# Minibinder mutations against Rhodobacterales Spx

A helical histidine, set between an alanine-rich patch and a cluster of charged side chains, marks this site on the regulatory protein Spx from Rhodobacterales. All structures and binding effects described here are computed rather than measured.

Target sequence: MNHVYGIPNCTTVRKARKFMEAEGHEHAFTAFAKADDLPTLIRGWVERAGLETVLNARSATFQALDDVDKERAVADSAHAIALMSADPRLIKRPVLDTGAAVLTGFDEAAWRATL

Starting 67-residue minibinder: GEEEKKKNFEKIYEEIKRMIVEEKKIKSKQEAYKALYRLAKKYGIDEEIFKRYDEIMKRLKEILKKQ

In silico complex, binder last:
């Protein structure tokens, strides 16, 4: 079962979901803020796809963090998971979990190749 | 040491519990995650607290359900 996670009002998340519907790919959707156990989800994504794939380190939100927070987030996945759990804007969005793969951010070619 | 880390862990838990139950400032899991991170930072960034994140949130989740 394909599962998309993100922030519901985000333009990129809406675009990805419309792409899936138009291409005939059924999916479940869960808002990060509504996830039953967001830290466990994030940990699984990091383990499967790597911290660089999951952490939105280029965002304005990340760049506004204290230097200590930024340094530790890139060096320590447990710290990064706690930080992303506290502020889901720090998670690259959408997250597509197909069971076999985890993708972040919407890239039509990459998603079509994976789905 | 270990004893100080245990004291900080319990202080963080009790402070968040008070915010939920007595102060009514925290009403959602997301607000609890934010408070937990802020308090962990206040007591120094202690990797043991982040490793036990799930334990704290499980206990707080049950308290939130009763509110």
């Amino acid at each position: 079962m394909n599962h998309v996670y993100g922030i519901p009002n985000c333009t990129t998340v809406r675009k990805a979901r419309k792409f899936m519907e138009a291409e005939g790919h059924e999916h479940a959707f869960t808002a990060f803020a509504k996830a039953d156990d967001l830290p466990t989800l994030i940990r699984g994504w990091v383990e499967r796809a790597g911290l660089e794939t999951v952490l939105n380190a280029r965002s304005a939100t990340f760049q506004a963090l204290d230097d200590v927070d930024k340094e530790r987030a890139v060096a320590d996945s447990a710290h990064a998971i706690a930080l992303m759990s506290a502020d889901p804007r720090l998670i690259k969005r959408p997250v597509l979990d197909t069971g076999a793969a985890v993708l972040t951010g919407f890239d039509e070619a990459a998603w079509r190749a994976t789905l | 040491g270990e004893e100080e880390k245990k004291k900080n862990f319990e202080k963080i838990y009790e402070e968040i519990k008070r915010m939920i139950v007595e102060e009514k400032k925290i009403k959602s899991k997301q607000e609890a995650y934010k408070a937990l991170y802020r308090l962990a930072k206040k007591y120094g960034i202690d990797e043991e607290i982040f490793k036990r994140y799930d334990e704290i949130m499980k206990r707080l989740k049950e308290i939130l359900k009763k509110q």

Each round is compared with the reference, meaning the best design so far.

## Round 1: Y33R

The complex bearing Y33R is predicted to be far looser than the starting one. Binder Tyr33, on helix 2, rests against target Pro39 and Ser85. The arginine variant has no reliable modelled pose, but a flexible, charged chain probably replaces that flat ring poorly.

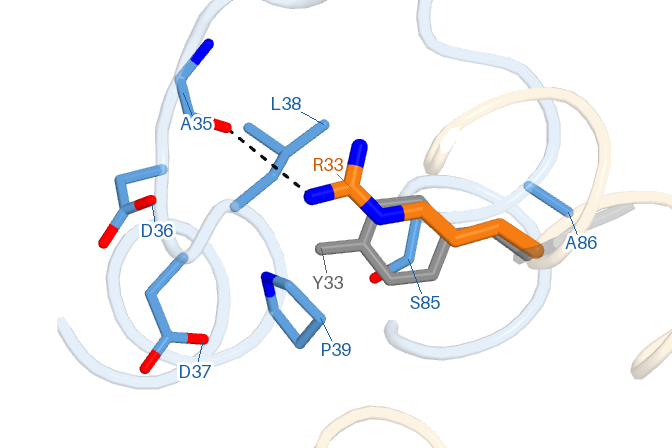
Y33R near target Pro39 and Ser85, with the old side chain gray, the new one orange and target residues blue. Dashes in these pictures mark polar contacts in a single prediction; some don't hold up in repeat predictions, and the text doesn't count them.

## Round 2: Y37F

In silico, Y37F should lower affinity sharply. Binder Tyr37, on helix 2, hydrogen-bonds to target Asp69 and His79 and lies against both, along with Ala82, Leu83 and Ala86. Phenylalanine keeps the ring, yet the variant cannot be placed with confidence, suggesting that the hydroxyl's bonds matter.

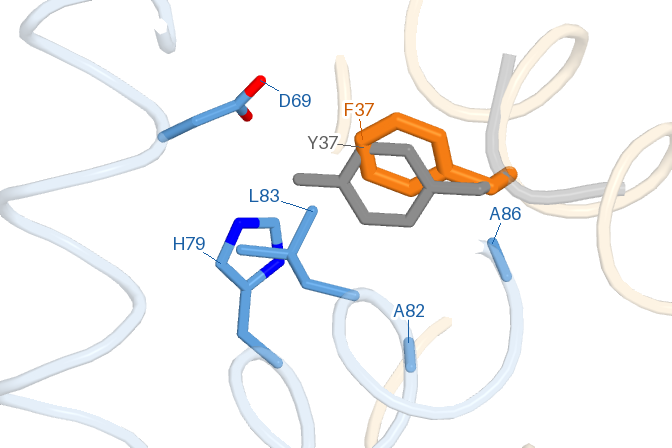
Y37F among target Asp69, His79, Ala82, Leu83 and Ala86.

## Round 3: Y37N

With Y37N, the complex is predicted to form much less readily. No convincing pose emerges. Asparagine can hydrogen-bond, but is presumably too short to reach target Asp69 and His79 while covering the nonpolar patch beside them.

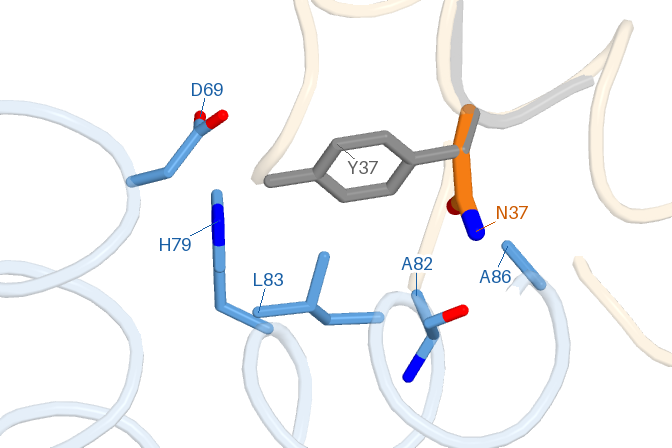
Y37N overlaid on the reference pose near target Asp69 and His79.

## Round 4: Y37D+K61R

The Y37D+K61R variant is computed to be a far worse binder than the reference. Its placement is uncertain, but aspartate removes the ring and would bring negative charge near target Asp69. Binder Lys61, on helix 3, forms a salt bridge with target Asp36 that arginine could in principle keep, though neither mutation is isolated.

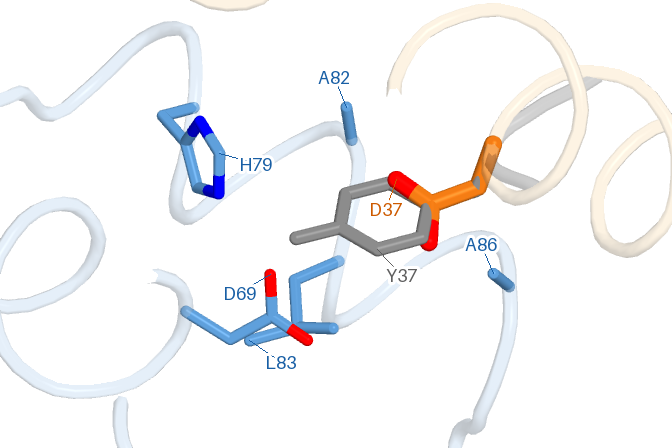
Y37D overlaid on the reference pose near target Asp69, His79 and Leu83.

## Round 5: I45L+E47K

I45L+E47K is expected to weaken binding greatly. On binder helix 3, Ile45 only grazes target Arg72, while Glu47 sits near the like-charged target Asp76. Lysine would seem to relieve that repulsion, so the old contacts do not explain the loss, and there are no trustworthy new ones.

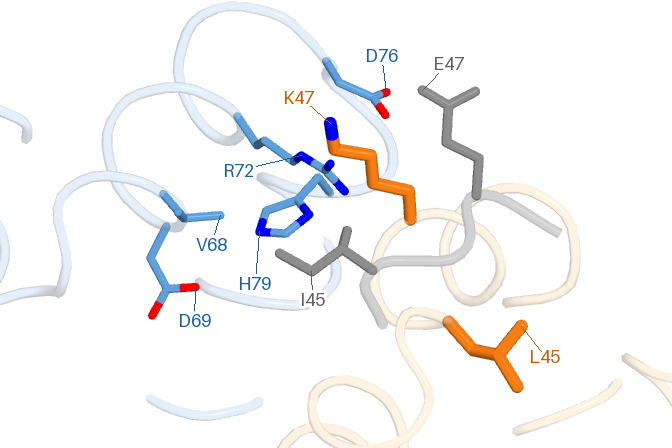
I45L+E47K overlaid on the reference pose near target Arg72 and Asp76.

## Round 6: Y53A

The modelled complex bearing Y53A is likely much looser than the reference complex. Binder Tyr53, on helix 3, covers target Pro39 and Ala82. The variant has no settled pose, plausibly because a methyl group leaves that nonpolar surface bare.

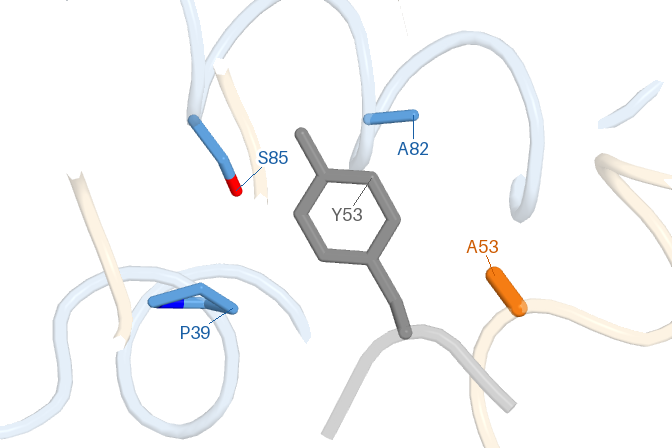
Y53A beside target Pro39, Ala82 and Ser85.

## Round 7: Y37L+I45V

In silico, Y37L+I45V should lower affinity substantially. Leucine is hydrophobic but cannot reproduce the tyrosine's hydrogen bonds to target Asp69 and His79, while valine shortens a side chain at the edge of the interface. No reliable pose results, and the two effects cannot be separated here.

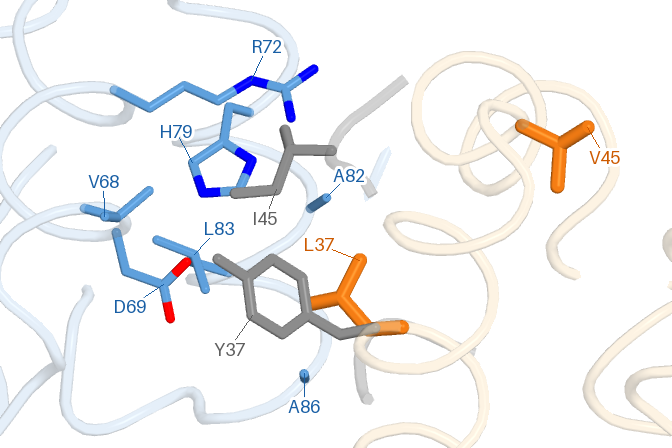
Y37L+I45V near target Asp69, Arg72, His79 and Leu83.

## Round 8: Y33M+E47H

If the binder takes Y33M+E47H, its complex is predicted to form far less readily. Methionine gives up the aromatic face against target Pro39 and Ser85, and histidine removes a negative charge near target Asp76. Lost ring packing would fit round 1, but the pose is uncertain and either mutation could contribute.

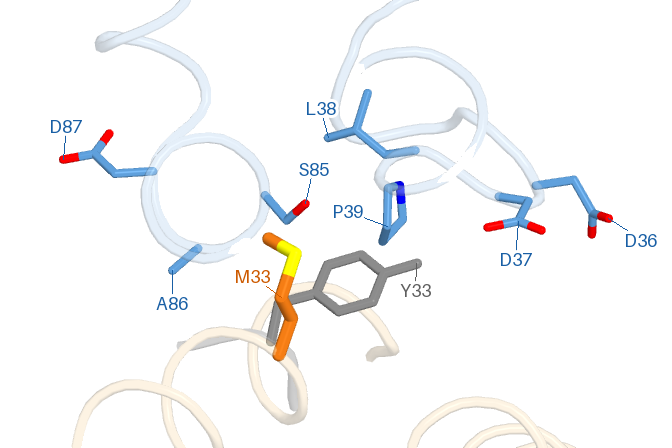
Y33M overlaid on the reference pose near target Pro39 and Ser85.

## Round 9: K41F

The K41F variant is modelled as a much worse binder than the reference. Binder Lys41, on helix 2, forms salt bridges with target Asp66 and Asp69. Phenylalanine offers these carboxylates no countercharge, which may be why no clear binding mode appears.

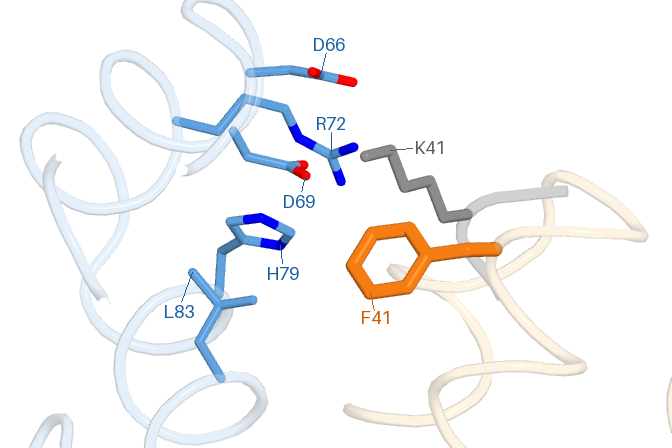
K41F beside target Asp66, Asp69 and Arg72.

## Round 10: K29N+E47D

K29N+E47D is expected to improve binding. On binder helix 2, Lys29 hydrogen-bonds to the backbone of target Ala35, whereas Asn29 bonds to that of target Asp36. Binder Asp47 now packs against target Asp76, although the like charges remain close, and binder Lys61 loses its salt bridge to target Asp36.

The shorter side chains may fit more snugly, but neither can take sole credit. Both mutations enter the reference.

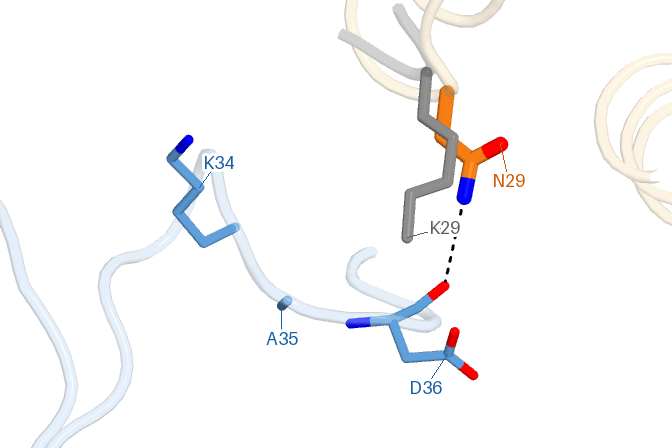
K29N beside target Lys34, Ala35 and Asp36.

## Round 11: Y33T+Y37S

The complex bearing Y33T+Y37S is predicted to be far looser than with the new reference. Both replacements keep a hydroxyl, but probably lack the reach and area to cover target Pro39 and the surface around target His79. The variant finds no dependable pose.

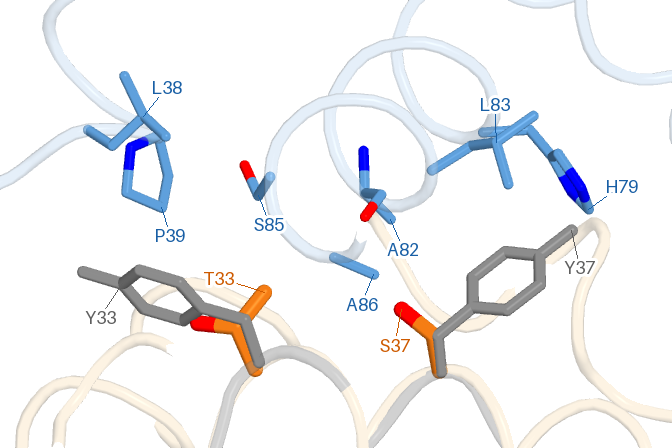
Y33T+Y37S overlaid on the reference pose near target Pro39, His79 and Ala82.

## Round 12: F9Y+I45V

In silico, F9Y+I45V should raise affinity greatly. Binder position 9, on helix 1, makes no persistent target contact with either side chain, and Val45 loses the isoleucine's faint touch on target Arg72. Contacts therefore do not explain the gain, though a change in the binder's own helix packing is possible. Both mutations are carried forward.

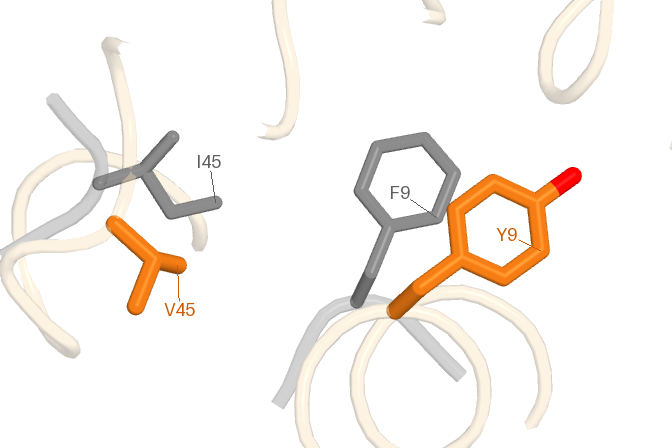
F9Y+I45V, with no target residue close enough to be drawn.

## Round 13: Y37A

With Y37A, the complex is predicted to form far less readily. In the current reference, binder Tyr37 still hydrogen-bonds to target Asp69 and His79 and leans on His79, Ala82, Leu83 and Ala86. Alanine has neither the hydroxyl nor the bulk for this, consistent with the lack of a credible pose.

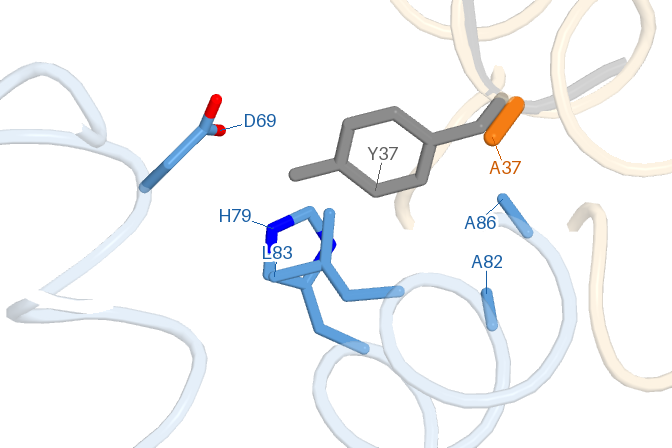
Y37A among target Asp69, His79, Ala82, Leu83 and Ala86.

## Round 14: D46A

The D46A variant is computed to be a better binder than the reference. Binder Asp46, on helix 3, forms a salt bridge with target Arg72 and a hydrogen bond to target His79, while Ala46 merely brushes that histidine. In exchange, binder Asp47 pairs with target Arg72, and binder Tyr37 regains packing against target Asp69.

Polar contacts carry a cost in shed water, so removing one acid may pay off when its neighbor can take over the salt bridge. D46A joins the reference.

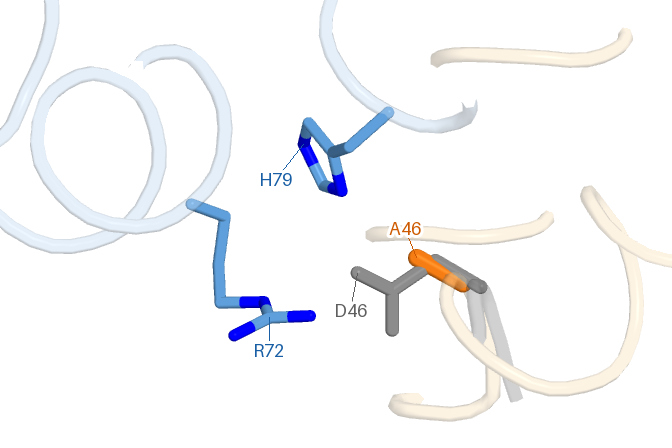
D46A beside target Arg72 and His79.

## Round 15: Y37L+A46D

Y37L+A46D is expected to weaken binding severely. The pair removes the tyrosine's hydrogen bonds to target Asp69 and His79 and restores the aspartate disfavored in round 14. Both probably hurt, although the pose is too uncertain to show how.

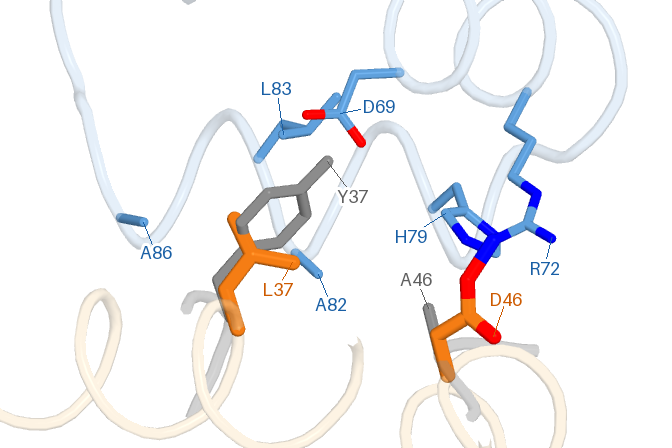
Y37L+A46D near target Asp69, Arg72 and His79.

## Round 16: D47E+K61E

The modelled complex bearing D47E+K61E is likely far looser than the reference complex. In the reference, binder Asp47 pairs with target Arg72 and binder Lys61 with target Asp37. Glutamate could disturb the first pairing through its length and turn the second into repulsion, but no secure pose confirms either idea.

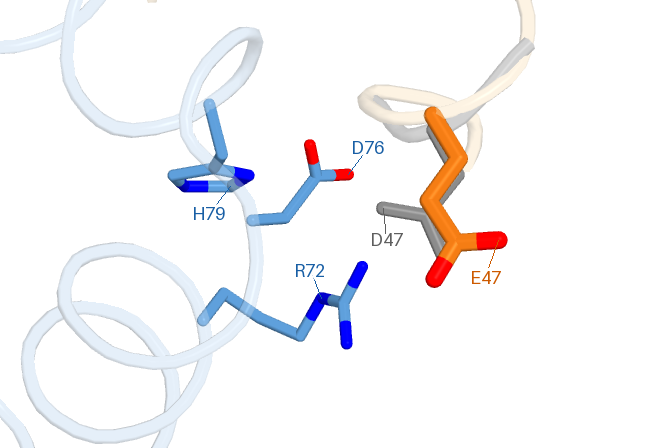
D47E overlaid on the reference pose near target Arg72, Asp76 and His79.

## The resulting design: F9Y+K29N+I45V+D46A+E47D

The round 14 variant ranks highest in the series. Its interface is confidently modelled, and it is predicted to bind far better than the start.

Final sequence: GEEEKKKNYEKIYEEIKRMIVEEKKIKSNQEAYKALYRLAKKYGVADEIFKRYDEIMKRLKEILKKQ

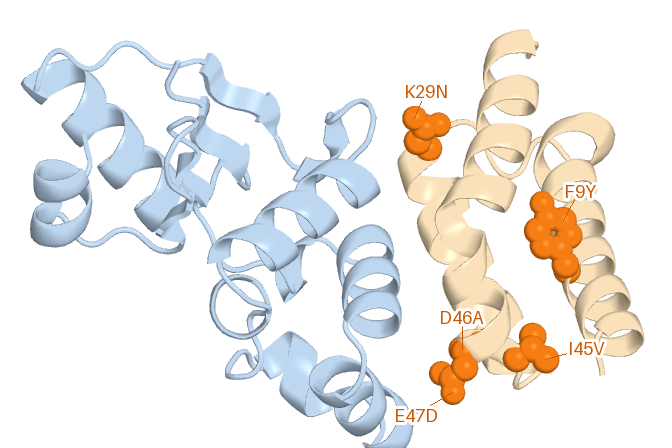
The whole final complex, with the target pale blue, the binder pale orange and side chains that differ from the start as orange spheres.

## What this target wants from a binder

The predictions favor an aromatic center. Binder Tyr37 combines a ring over target His79 and the neighboring nonpolar patch with hydrogen bonds to target Asp69 and His79. Binder Tyr33 and Tyr53 cover target Pro39, and binder Phe50, never mutated here, lies on target Ala78, His79 and Ala82.

Around that center, the predictions favor complementary charges: binder Lys41 with target Asp66 and Asp69, binder Lys61 with target Asp37, binder Asp47 with target Arg72, and the untested binder Asp54 with target Arg43. Within the binder, they prefer alanine to aspartate at position 46, while Asn29 with Asp47, and Tyr9 with Val45, are supported only as pairs.

On this computed evidence, avoid replacing the binder's interface tyrosines, even with phenylalanine at position 37, and avoid putting nonpolar or acidic side chains where its lysines meet target aspartates.